# Fitting a nanobody to the helices of an acyl carrier protein

A surface that mixes grease and charge is an awkward thing to bind. Hydrophobic side chains benefit from being covered, but the charged groups beside them need water or a polar partner. The target here, an acyl carrier protein from Actinomycetes, posed that problem with a largely helical site where leucines and a tryptophan lay among arginines and acidic residues.

Every structure and outcome below was computed, and no binding was measured.

Target sequence: ATTPVPLPAQSTDDTGTPWRDALAGLPPAERRHRVMDLVRLRTATVLGHSDPAAIEPHRGFTALGFDSLASVRLRTALAETTGLTLPSSVVFDHPDPAALTDYLVTRLDGAHAPARP

Starting nanobody: QVQLVESGGGLVQAGGSLRLSCAASGSISSIGDIGWYRQAPGKERELVAAISLSGGRPYYADSVKGRFTISRDNAKNTVYLQMNSLKPEDTAVYYCAAFDLLTGRYYWGQGTQVTVSS

Residues are numbered sequentially along each chain, without an antibody numbering scheme. Each design carried one substitution in the nanobody and was compared with the parent sequence, meaning the best design up to that point.

## L101Y

Leu101, in the binder's CDR3 loop, rested against the target's Asp37, Leu38 and Leu41. Replacing it with tyrosine was predicted to diminish binding sharply. No reliable binding arrangement emerged, perhaps because a rigid ring with a polar tip fitted poorly against the target's leucines.

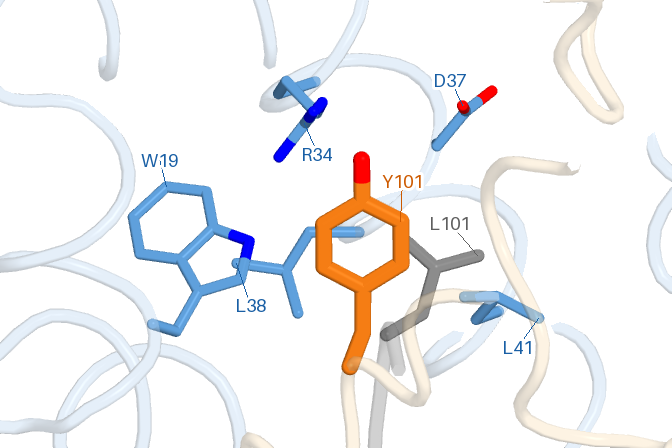
L101Y near target Trp19, Asp37, Leu38 and Leu41, with the old side chain gray, the new one orange and target residues blue. The close-ups each come from a single predicted structure, whose polar contacts are dashed; only those that persist from model to model count as bonds in the text.

## G32R

Gly32, in CDR1, only grazed the target's Asp37. With arginine there, the modelled interaction got much weaker. The complex could not be placed with confidence, so a nearby acid was evidently not enough to make a positive charge useful.

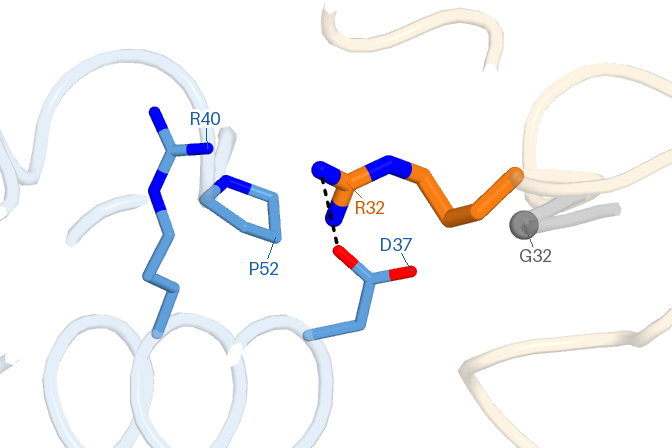
G32R beside target Asp37, Arg40 and Pro52.

## S54F

Ser54, in CDR2, formed a hydrogen bond with the target's Asp37. Phenylalanine in its place was predicted to boost binding greatly. The ring lay against Asp37, Leu41 and Pro52, and covering that partly hydrophobic patch probably outweighed the lost hydrogen bond. This design became the parent sequence.

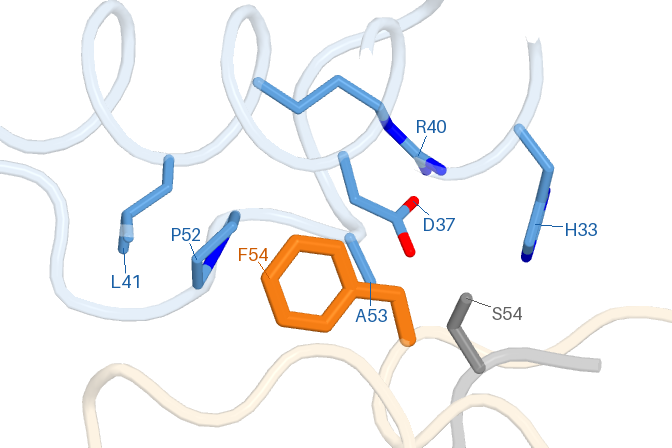
S54F among target Asp37, Arg40, Leu41 and Pro52.

## G55L

Next door, the binder's Gly55 brushed the target's His33. Substituting leucine left the modelled interaction essentially unchanged. The new side chain reached the target's Arg40 and the nanobody shifted position, with no net benefit, so glycine stayed.

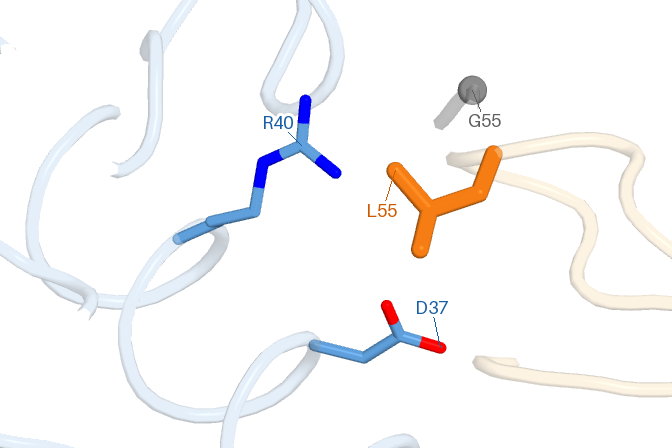
G55L with target Asp37 and Arg40.

## G32A

This design added just a methyl group to Gly32, at the fringe of the target's Asp37. The modelled interaction got weaker. Ala32 leaned on Asp37, and new contacts formed between the binder's Phe54 backbone and target Arg40, and between binder Tyr95 and target Val5. However, the binder's Asp33 now sat close to Asp37, and repulsion between the acids may have outweighed those gains.

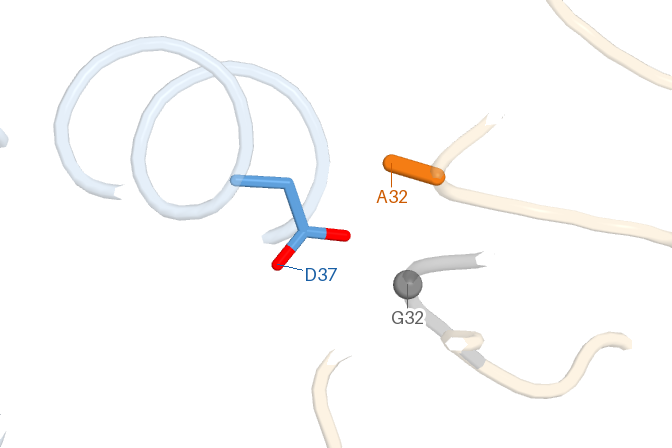
G32A next to target Asp37.

## G104D

Gly104, in CDR3, skimmed the target's Pro18, Trp19 and Ala22. Aspartate was predicted to diminish binding severely. It yielded no dependable model of the complex, plausibly because it forced both bulk and charge into a close, nonpolar spot.

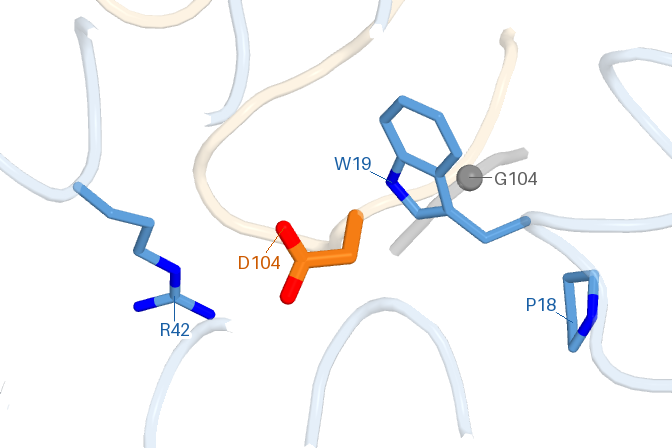
G104D overlaid on the parent's pose, with target Pro18, Trp19 and Arg42.

## F99A

Phe99, also in CDR3, nestled against the target's Trp19, Ala22 and Arg34. When it was trimmed to alanine, the modelled interaction became far weaker. The nanobody's placement was now uncertain, suggesting that the ring had served as an anchor.

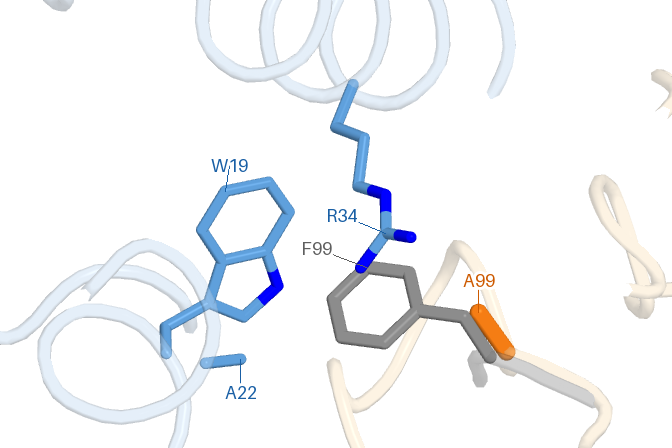
F99A overlaid on the parent's pose, with target Trp19, Ala22 and Arg34.

## G104I

Isoleucine replaced Gly104, which had lightly touched the target's Pro18, Trp19 and Ala22. Predicted binding diminished steeply. Ile104 did meet the target's Trp19, Ala22 and Leu23, but the nanobody moved. Since both a charged and a greasy side chain had fared badly, the likelier problem was lack of room or a loop shape that needed glycine.

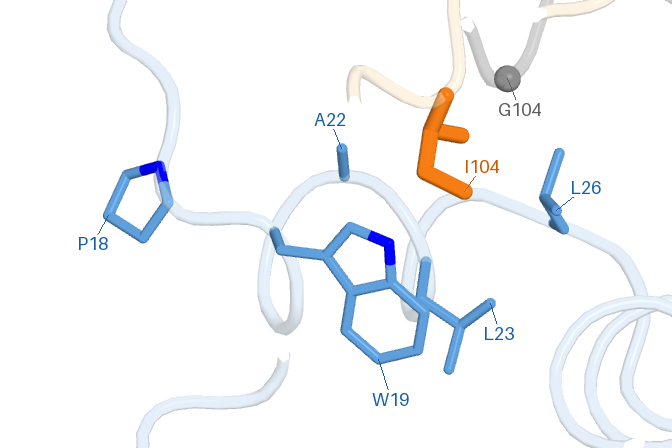
G104I facing target Pro18, Trp19, Ala22 and Leu23.

## Y106R

Tyr106, in CDR3, was hydrogen-bonded to the target's Arg34. Exchanging it for arginine made the modelled interaction weaker. Arg106 bonded to the backbone of target Ala22, and the binder's Asp33 no longer sat near the like-charged Glu30. But the new positive charge lay close to Arg34, probably turning a helpful pairing into a repulsive one.

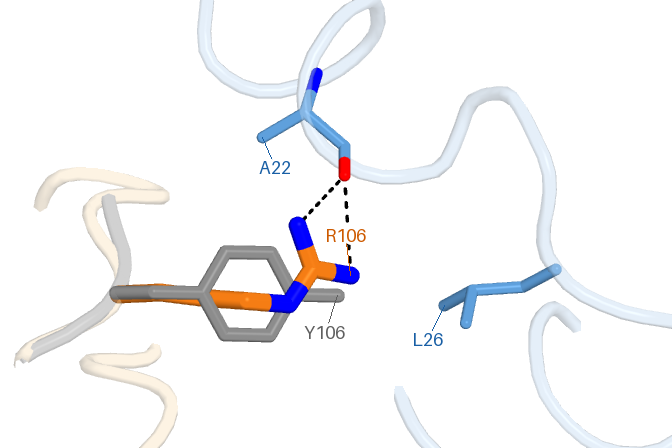
Y106R with target Ala22 and Leu26, the old binder overlaid on the new pose.

## G32W

Tryptophan took the place of Gly32 and its glancing contact with the target's Asp37. This substitution was predicted to diminish binding. Trp32 reached target Leu41 and the binder's Leu47 met target Glu30, but binder Asp33 again ended up near Asp37. Small, large and charged replacements had all lost ground, hinting that glycine helped set the shape of CDR1.

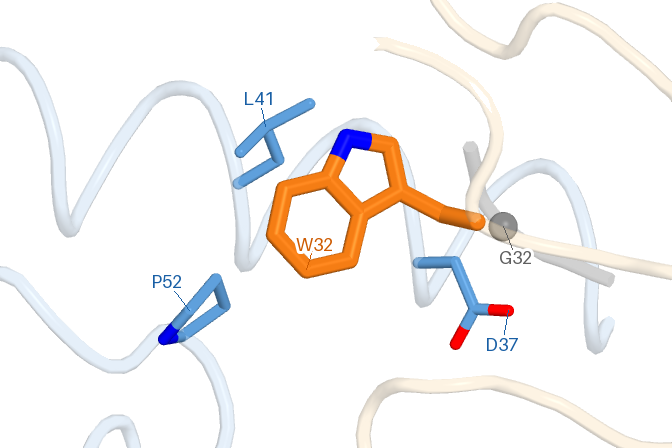
G32W alongside target Asp37, Leu41 and Pro52.

## G104M

Methionine, a flexible hydrophobic residue, was placed at Gly104, on the edge of the target's Pro18, Trp19 and Ala22. The modelled interaction got much weaker. Like isoleucine, it contacted Trp19, Ala22 and Leu23 while displacing the nanobody, and binder Asp33 approached target Asp37. Even a pliable side chain seemed too much for this position.

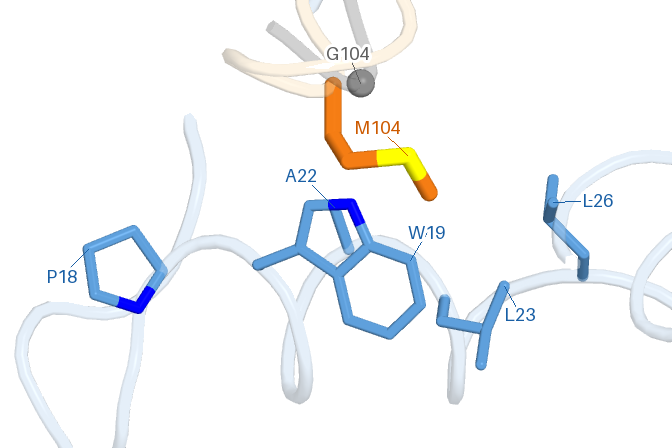
G104M facing target Pro18, Trp19, Ala22 and Leu23.

## F99W

Here the Phe99 ring, seated on the target's Trp19, Ala22 and Arg34, was enlarged to tryptophan. Binding was predicted to diminish, though less than with alanine. Trp99 kept those partners and added Leu23, while binder Asp33 drew near target Asp37. The extra bulk may have nudged the interface out of its preferred fit.

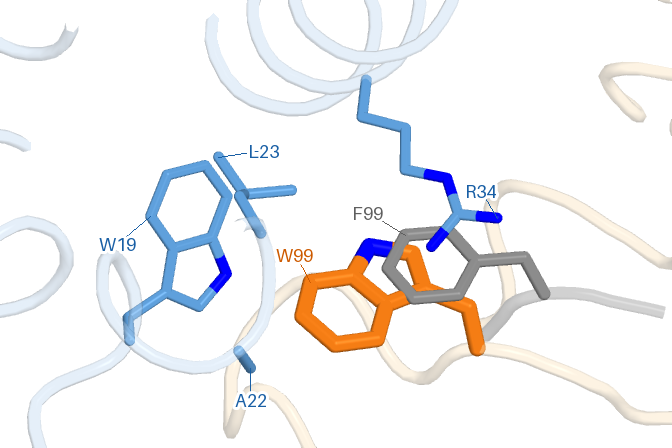
F99W against target Trp19, Ala22, Leu23 and Arg34.

## F99E

Glutamate was substituted for Phe99, whose target neighbors were Trp19, Ala22 and the positively charged Arg34. The modelled interaction became far weaker. A salt bridge was conceivable, but no credible complex appeared. Together, the variants suggested that this spot needed an aromatic ring of the right size.

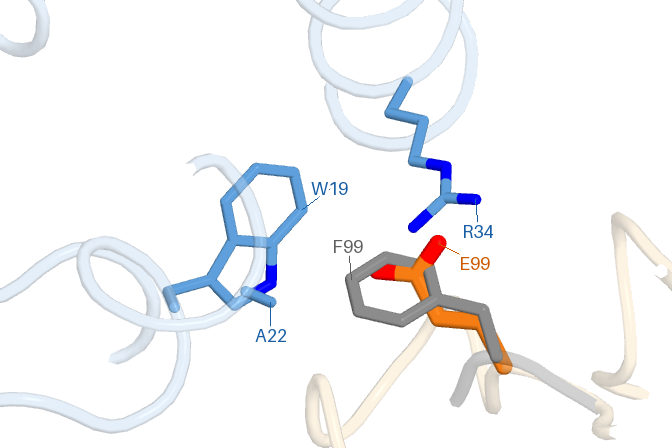
F99E overlaid on the parent's pose, with target Trp19, Ala22 and Arg34.

## L101Y with Phe54 present

In the current parent sequence, Leu101 contacted the target's Asp37, Leu38 and Leu41 and hydrogen-bonded to the backbone of Trp19 or through its own backbone. Tyrosine was again predicted to diminish binding heavily. The pose was unresolved as before, so the improved CDR2 apparently could not compensate for a poor fit here.

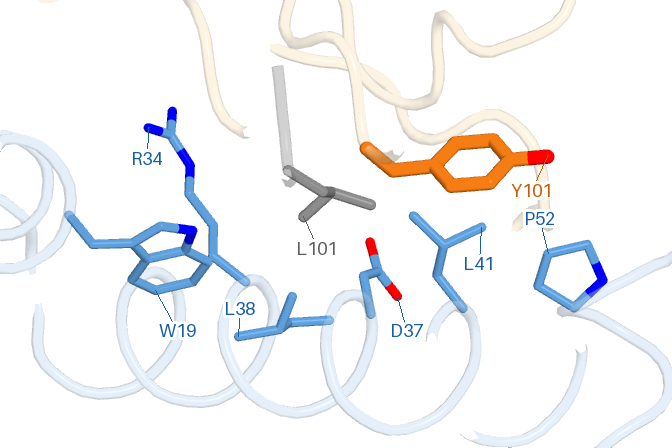
L101Y overlaid on the parent's pose, with target Trp19, Asp37, Leu38 and Leu41.

## S30A

Ser30, in CDR1, made only faint contact with the target's Leu41. Alanine made no appreciable difference to predicted binding. Its contact was equally faint, as befitted a peripheral position, although the binder's Ser52 lost a hydrogen bond to target Asp37. Serine was retained.

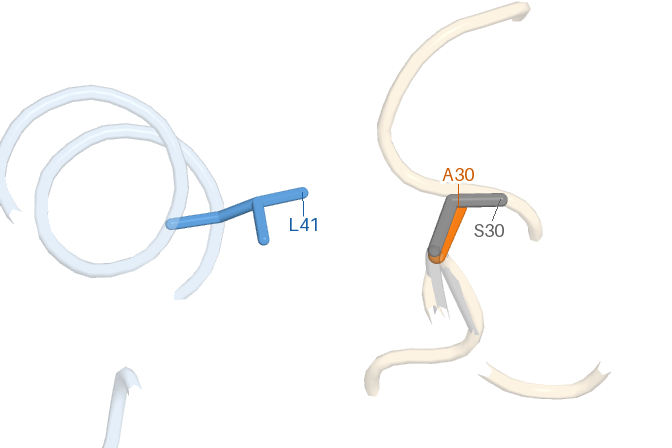
S30A near target Leu41.

## F54L

The binder's Phe54 covered the target's Asp37, Leu41 and Pro52. With leucine instead, the modelled interaction got stronger. Leu54 kept Asp37 and Pro52, traded Leu41 for Arg40, and made a backbone hydrogen bond with that arginine. The smaller, branched side chain may have let the loop settle more snugly while still providing hydrophobic cover. This became the new parent sequence.

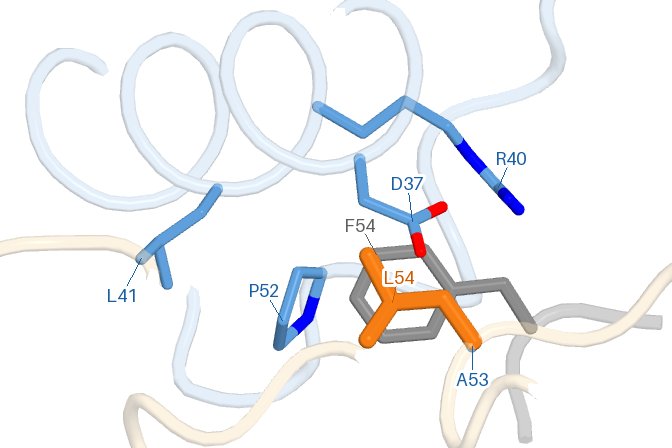
F54L among target Asp37, Arg40, Leu41 and Pro52.

## G55L with Leu54 present

Gly55 now had a backbone hydrogen bond with the target's His33. On changing it to leucine, the modelled interaction held roughly steady. Leu55 met target Arg40 and Ala53, and the binder's Asp33, Arg105 and Tyr106 gained packing. Meanwhile, Leu54 lost its hold on Arg40 and Ser52 its bond to Asp37. Gains and losses seemed to cancel, and glycine was kept.

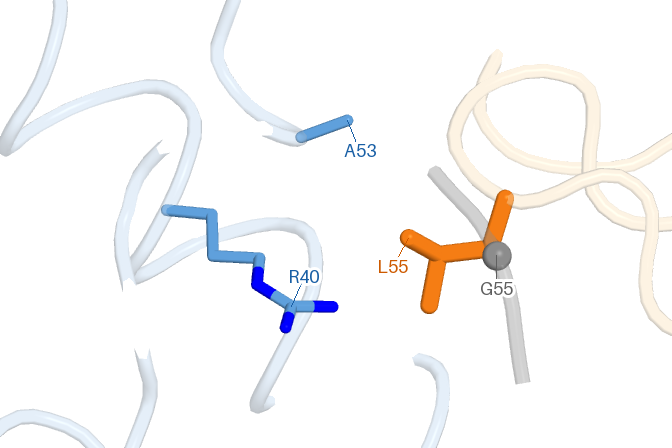
G55L beside target Arg40 and Ala53.

## What this target wants from a binder

The best design differed from the start only by S54L, reached by way of phenylalanine. It gave a confidently modelled interface and was predicted to bind far more strongly than the starting nanobody.

Final nanobody: QVQLVESGGGLVQAGGSLRLSCAASGSISSIGDIGWYRQAPGKERELVAAISLLGGRPYYADSVKGRFTISRDNAKNTVYLQMNSLKPEDTAVYYCAAFDLLTGRYYWGQGTQVTVSS

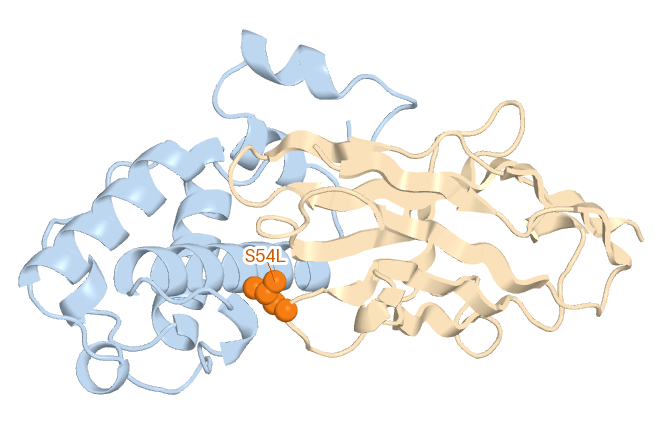
The final complex, with the target pale blue, the binder pale orange and the substituted side chain as orange spheres.

The predictions favored hydrophobic side chains of well-matched size at binder positions 54, 99 and 101. Leucine did best at 54, over the target's Asp37, Arg40 and Pro52. Phenylalanine suited 99, against Trp19, Ala22 and Arg34, and leucine beat tyrosine at 101, against Leu38 and Leu41. At 106, tyrosine was a better partner for target Arg34 than another arginine.

The final model also showed salt bridges from binder Asp33 to target Arg34 and from binder Arg105 to target Asp13, a hydrogen bond from binder Ser52 to target Asp37, and packing by binder Tyr59 and Leu102. None of these positions was varied, so their importance remained untested.

Binder positions 30 and 55 tolerated the substitutions tried, without gain. The predictions argued against replacing Gly32 or Gly104, putting charge into the hydrophobic contacts, or bringing like charges together near the target's Arg34 and Asp37. Extra contacts alone were a poor guide, and the models favored side chains that fitted without disturbing their neighbors.